# Changing a minibinder against a YlbF/YmcA protein

A phenylalanine on one of the target's helices lay at the center of this binding site, flanked by other hydrophobic side chains and rimmed by polar ones. The target was the control of competence regulator ComK, YlbF/YmcA, from Clostridiaceae, or possibly one domain of it.

Target: MSLESQISNLVAAIKETNEFKEFKKAKVSINEYEDLSEEIESFQEKQMKLYNMNIQDEKAKALSLELNRSFMKLSRIPEVHKLLNSGKAFNDMMFKVYKTIGDLLDSEFKK

Starting binder: MSEIERALRELVEANDRVLRGEASPGEYYDAYMRALRIFEEQGRSLDEMFERAVASGLPHPPPLSGSSPVARAFFARRRREREQ

Predicted structure:
């Protein structure tokens, strides 16, 4: 059985979890609201820009403040709140998956 | 140490644990939301919280969504300067 086949099986299993289903449902719900969907996409684009900047740069500090204020506004919208909570649950699950893989491999390197 | 100072310290520590791979990005989210609640309960401006967080080197809010690679990018950018 190939590594690619096993990865596909893992993805299929992840898709059956409540965490994945709830996160996908929240994303679909957001897409029904064009203006909100666009605002979230703009926020995410700015987050990625910020990730690639030096935080000591004044432009990065200004962008960070803008994003913190936007986060507060967005997080109070019920559909965004659901997206945040389901996204957190999904990310927590994925963290465990990645950590388990890493721990098992680390164990093999200690032999 | 004041409740405000403790909340900000915990936020920095959560960020550090996430960046080291010792905690889920959700730990940062929880610490962030807790700090917001504490500032509001003490009648303090949320703008003050954001400015103090940025001054402490915490550049950004939690991710709205994303896979582990996005969360990793959100927290794991510890490089000195990086140019596009």
């Amino acid at each position: 059985m190939s590594l690619e086949s096993q990865i596909s099986n893992l993805v299929a299993a992840i898709k059956e979890t409540n965490e994945f289903k709830e996160f996908k449902k929240a994303k679909v719900s957001i897409n029904e609201y064009e203006d909100l969907s666009e605002e979230i996409e703009s926020f995410q684009e700015k987050q990625m820009k910020l990730y690639n900047m030096n935080i000591q740069d004044e432009k990065a500090k200004a962008l960070s403040l803008e994003l913190n204020r936007s986060f507060m506004k967005l997080s109070r919208i019920p559909e965004v709140h659901k997206l945040l909570n389901s996204g957190k649950a999904f990310n927590d699950m994925m963290f465990k998956v990645y950590k388990t893989i890493g721990d098992l491999l680390d164990s093999e390197f200690k032999k | 140490m004041s409740e405000i100072e403790r909340a900000l310290r915990e936020l920095v520590e959560a960020n550090d644990r996430v960046l080291r791979g010792e905690a889920s990005p959700g730990e940062y989210y929880d610490a962030y939301m807790r700090a917001l609640r504490i500032f509001e309960e003490q009648g303090r401006s949320l703008d003050e919280m954001f400015e103090r967080a940025v001054a402490s080197g915490l550049p950004h809010p939690p991710p709205l969504s994303g896979s582990s690679p996005v969360a990793r990018a959100f927290f794991a950018r510890r490089r000195r300067e990086r140019e596009q």

All structures and binding outcomes here were computed, not measured. That phenylalanine, target F71, met the 84-residue binder's second helix and the loop after its third. Each trial changed the template, meaning the best design so far.

## Trial 1: Y32H

Binder Y32, in helix 2, hydrogen-bonded to target N68 and lay against F71. Engineered into the template, Y32H was predicted to loosen binding. No reliable pose emerged, so the explanation is tentative: histidine may be too short to serve both partners.

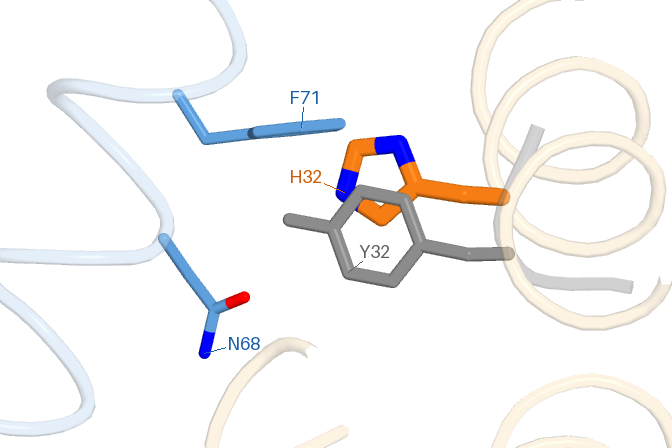
Y32H beside target N68 and F71, with the old side chain gray, the new one orange and target residues blue. Here and below, any dashes link polar atoms that lie close in one sampled model; the discussion ignores those that don't recur across predictions.

## Trial 2: A23G+D47Q+V54M+Q84M

Binder A23 grazed target F95, D47 formed a salt bridge with target R69, and V54 rested on target K61 and L65. Binder Q84 had no lasting contact. Together, the changes compromised predicted affinity, and the pose was uncertain. Glutamine cannot keep the salt bridge, but no single change could be blamed.

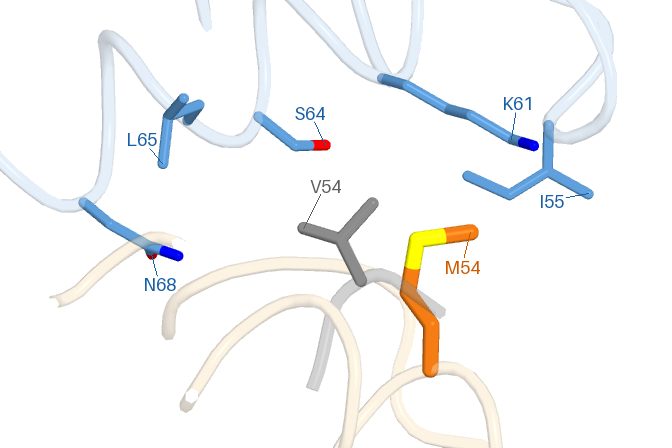
V54M near target I55, K61, S64, L65 and N68.

## Trial 3: E81S

Binder E81, in helix 4, made no steady contact with the target. The E81S variant seemed, in prediction, to bind far more strongly, and it became the template. Serine stayed clear of the target too, while binder P59 lost target I55 and binder P62 lost a backbone hydrogen bond to target Q47. The contacts did not explain the gain.

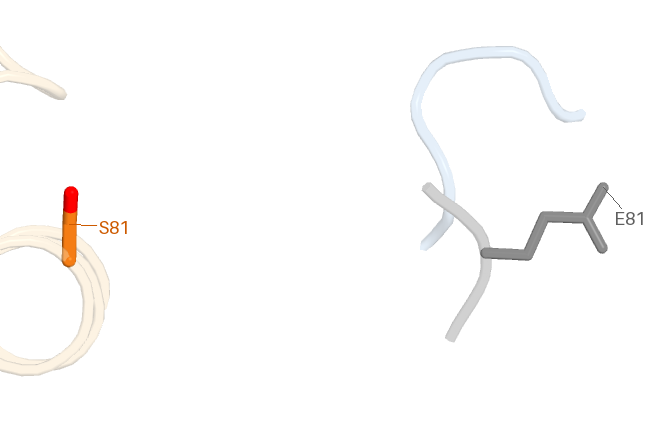
E81S, with the old binder laid onto the new pose and no target residue close enough to draw.

## Trial 4: F50L

Binder F50, in helix 3, covered target N68, R69 and M72. Introducing F50L greatly loosened predicted binding. Leucine touched target L65 and N68 but no longer R69 or M72. A broad ring probably spans this patch better than a smaller, branched side chain.

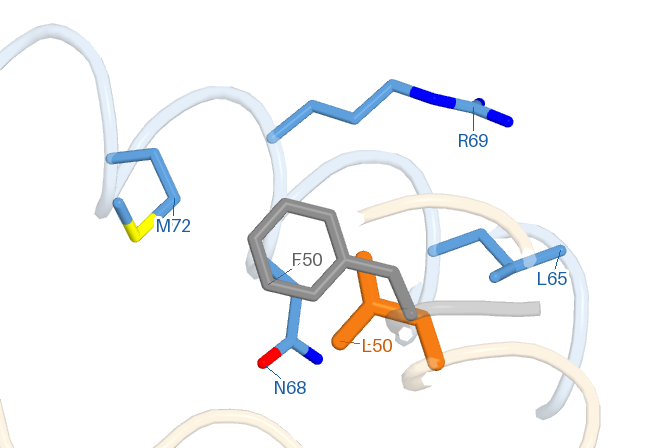
F50L among target L65, N68, R69 and M72.

## Trial 5: R77A

Binder R77, in helix 4, leaned on target Y51. The R77A change compromised computed affinity. Alanine held no steady contact, although binder P59 regained target I55. Arginine's long side chain can lie along an aromatic ring, and losing that reach may have been the cost.

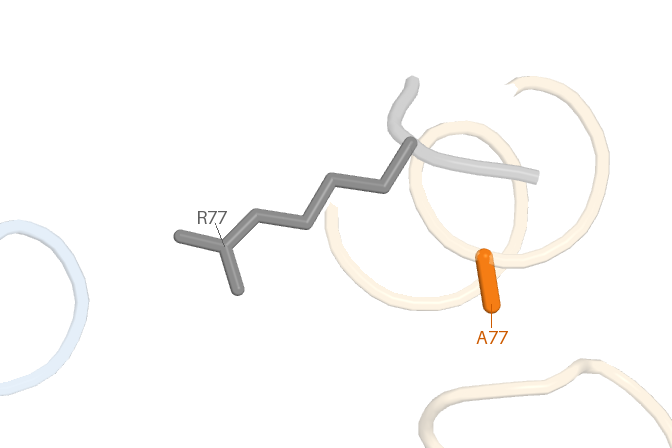
R77A, with the old binder laid onto the new pose and no target residue close enough to draw.

## Trial 6: G26K

Binder G26, in helix 2, just brushed target K88 and D92. The G26K variant was predicted to bind far less strongly than the template, and its placement was unreliable. Lysine might have paired with target D92, but crowding or repulsion from K88 would better fit the result.

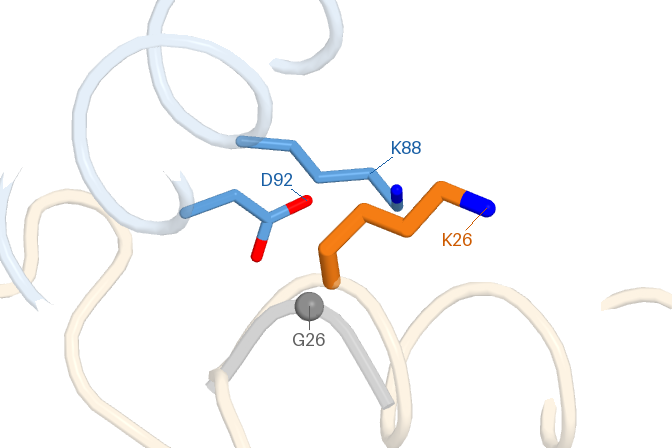
G26K near target K88 and D92, with the variant laid onto the earlier design's pose.

## Trial 7: V70T

Binder V70, in helix 4, lightly touched target Y51. Built into the template, V70T loosened modelled binding. Threonine kept no stable contact. It resembles valine in shape but is more polar and less suited to helices, which may have mattered more than the faint contact.

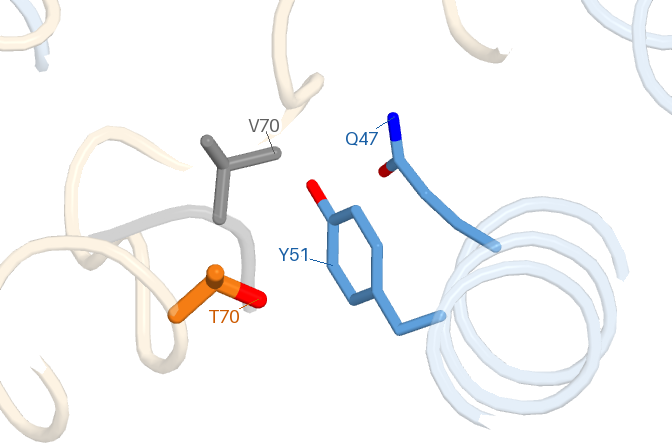
V70T near target Q47 and Y51.

## Trial 8: V54Y

Binder V54, in helix 3, sat against target K61 and L65. The V54Y change greatly boosted predicted affinity and was carried forward. Tyrosine packed against target I55, A60, K61 and S64 and hydrogen-bonded to the backbone of I55 and K61. Its ring probably filled space beyond valine's reach while its hydroxyl anchored the tip.

Elsewhere, binder Y29, D30 and V70 gained packing with target F71, K88 and Q44, respectively. Binder F50 lost target M72, and binder S65 lost its hydrogen bond to target Q44.

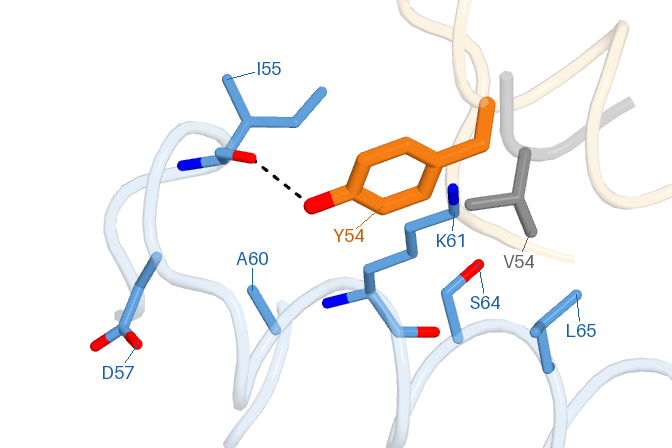
V54Y among target I55, D57, A60, K61, S64 and L65.

## Trial 9: E22N+P59L+L64T+V70I

Binder E22 skimmed target F95, while P59 touched target I55 and made backbone hydrogen bonds with S64 and N68. Binder L64 nestled among target I40, F43, F71 and L84, and binder V70 met target Q44, Q47, M48 and Y51. This variant was expected to bind far less strongly.

Binder N22 still skimmed the target, but L59 retained only the bond to target S64, and I70 only target Q44 and Q47. Binder T64 hydrogen-bonded to target Q44 but lost I40 and F71. A polar residue in that hydrophobic pocket was a plausible cause, though it was never tested alone.

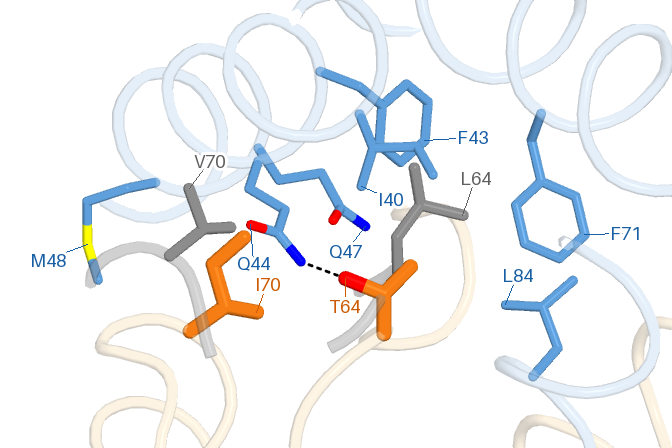
L64T+V70I with target I40, F43, Q44, Q47, M48, F71 and L84.

## Trial 10: Y29W

Binder Y29, in helix 2, contacted target F71, L84 and K88 and hydrogen-bonded to N85. Placed in the template, Y29W was predicted to loosen binding. Tryptophan kept only target K88, and binder D30 stopped packing against that lysine. The bulkier ring, lacking a hydroxyl, apparently fitted less well.

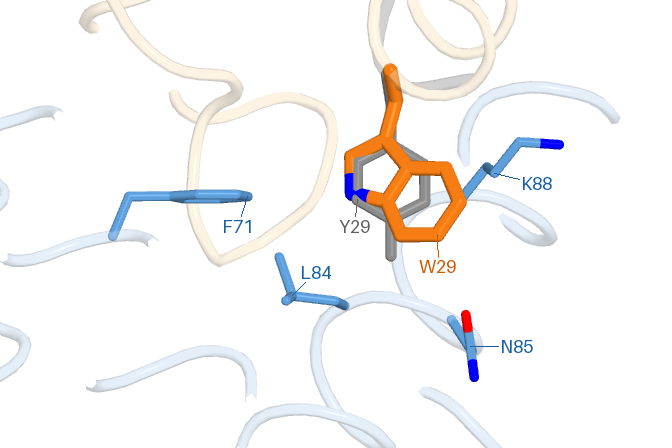
Y29W beside target F71, L84, N85 and K88.

## Trial 11: E22S

Binder E22, in a loop, made only glancing contact with target F95. The E22S change spared predicted affinity, and the template stayed as it was. Serine touched the same residue just as lightly, suggesting that this peripheral position needed neither length nor charge.

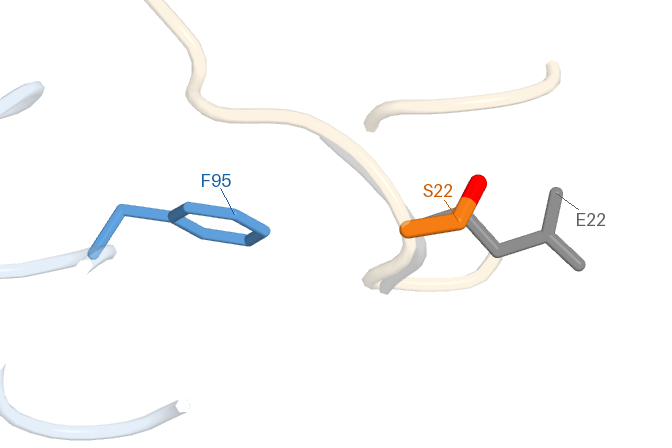
E22S near target F95.

## Trial 12: G66T

Binder G66, in the loop before helix 4, grazed target F23 and N91. The G66T variant seemed to bind about as strongly in the model and was not adopted. Threonine brushed target F23 and K27, so there was apparently room for a small side chain but little to gain.

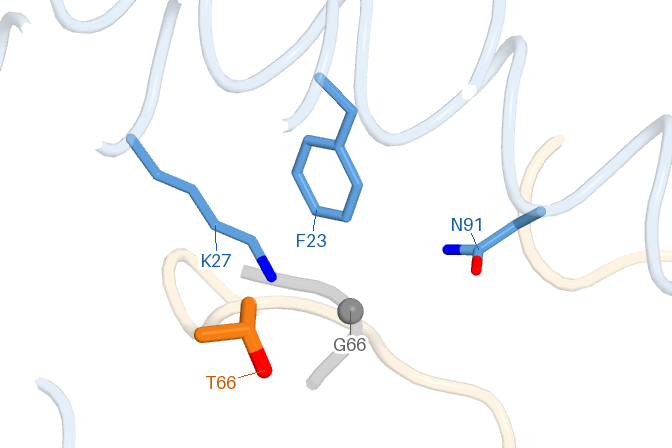
G66T near target F23, K27 and N91.

## Trial 13: L36V+L64I+S65G+S68W

Binder L36 rested on target M72, and L64 occupied the pocket of target I40, F43, F71 and L84. Binder S65 brushed target F23, K27 and Q44, and binder S68 also grazed Q44. Engineered together, these changes tightened predicted binding, and all were carried forward.

Binder V36 kept target M72. Binder I64 held the pocket, adding target L74 and a backbone hydrogen bond to Q44. Binder G65 and W68 made backbone hydrogen bonds with target K27 and N91, respectively, and W68 also packed against N91. Binder V70 and A73 lost some packing. A better seated loop may explain the gain, but the credit could not be divided.

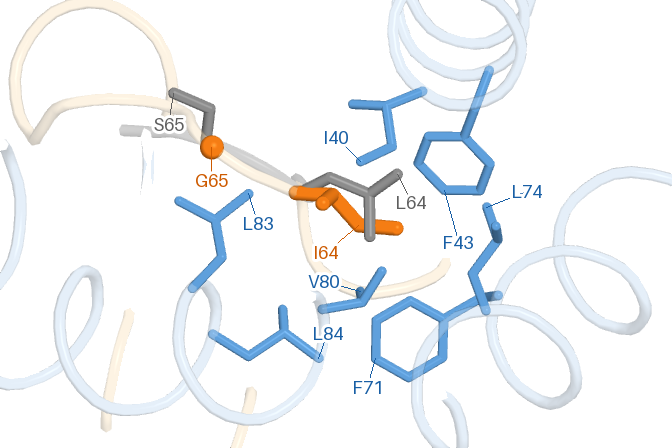
L64I+S65G with target I40, F43, F71, L74, V80, L83 and L84.

## Trial 14: M33W+F50Y+G66M+F74N

Binder M33 touched target F71 and M72, and F50 covered target N68, R69 and M72. Binder G66 made a backbone hydrogen bond with target N91. Binder F74 made one with target Y51 and packed against M48 and Y51. The combination compromised predicted affinity.

Binder W33 added target S75, and M66 added target Q44 and M48. However, binder Y50 lost target M72, N74 lost its hydrogen bond, and binder Y29, D30 and H60 each lost packing. The larger side chains may have displaced their neighbors, though no change was isolated.

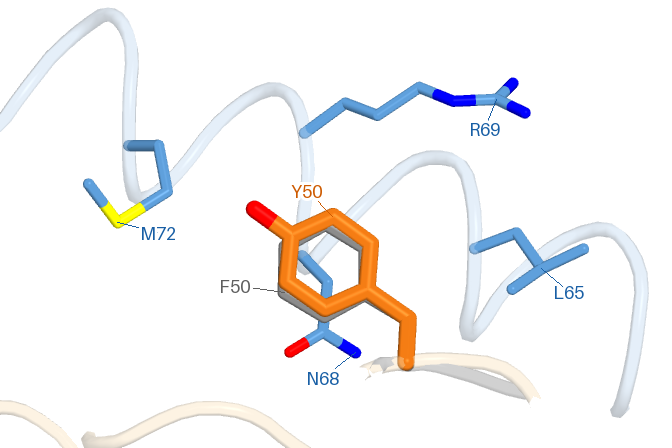
F50Y among target L65, N68, R69 and M72.

## Trial 15: F74H

Binder F74, in helix 4, lay against target M48 and Y51, with a backbone hydrogen bond to the latter. The F74H variant was computed to bind about as strongly as the template, which was retained. Histidine made no lasting contact, so the phenylalanine's contacts were probably dispensable.

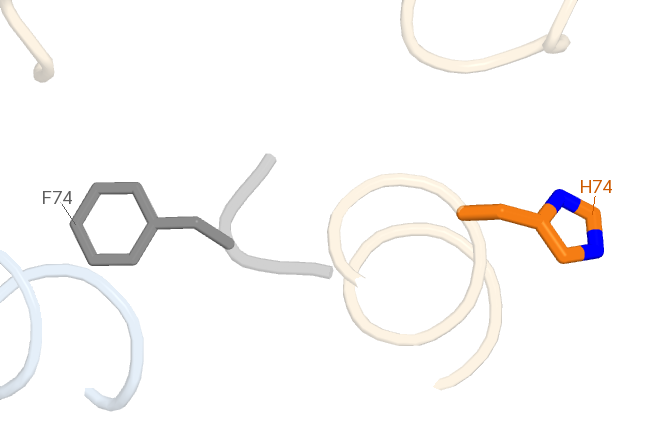
F74H, with the old binder laid onto the new pose and no target residue close enough to draw.

## Trial 16: A23L+L46I+S67N+A76F

Binder L46 packed against target M72. Binder A23 only grazed target F95, as did S67 with target F90 and N91, and A76 with target Y51. Added to the template, the changes greatly loosened predicted binding.

Binder L23 and N67 remained marginal, I46 hardly reached target M72, and F76 had no steady partner. Binder E51 gained a salt bridge with target K61, but binder Y29, D30 and Y54 lost packing with target L84, K88 and I55, respectively. The interface may have shifted, with no single cause identifiable.

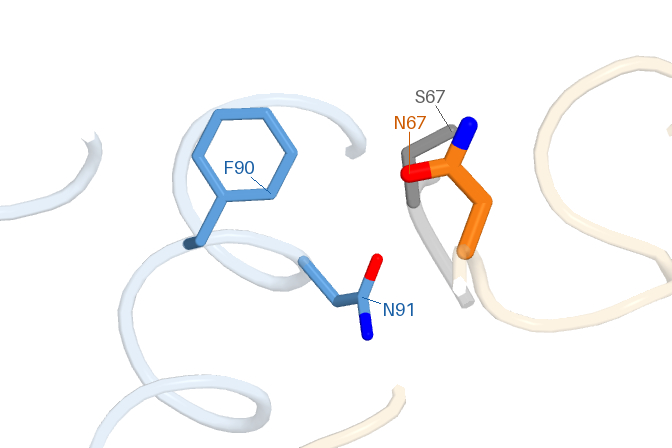
S67N near target F90 and N91.

## What the predictions favor

The best design came from trial 13 and carried L36V+V54Y+L64I+S65G+S68W+E81S. It was predicted to bind far more strongly than the starting binder, with a confidently modelled interface.

Final binder: MSEIERALRELVEANDRVLRGEASPGEYYDAYMRAVRIFEEQGRSLDEMFERAYASGLPHPPPIGGSWPVARAFFARRRRSREQ

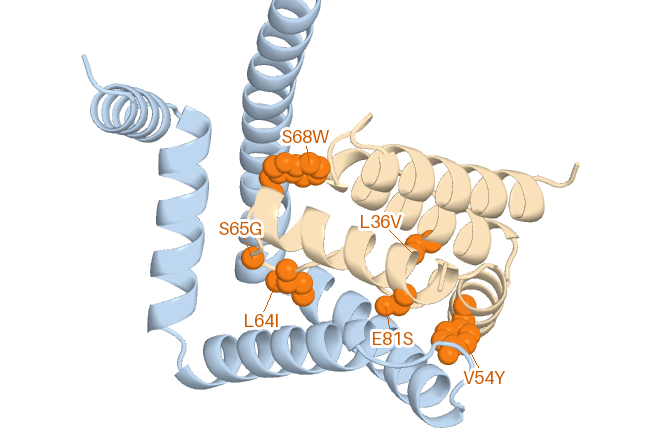
The final complex, with the target pale blue, the binder pale orange and side chains that differ from the start as orange spheres.

The predictions favored a hydrophobic center with well-fitted aromatic residues around it. On the binder, that meant tyrosines at 29 and 32 beside target F71, phenylalanine at 50 over target N68 and R69, and tyrosine at 54 reaching the backbone of target I55 and K61. Isoleucine or leucine at binder position 64 suited the pocket around target F43 and F71. Acidic binder residues 30, 40 and 47 paired with target K88, R76 and R69, though none was tested alone.

The predictions also favored binder G26, V70, R77 and S81, the last for no visible reason, while positions 22, 66 and 74 tolerated some change. They argued against shrinking binder residues 32, 50 or 77, enlarging 26 or 29, and putting a polar residue at 70 or, less certainly, at 64.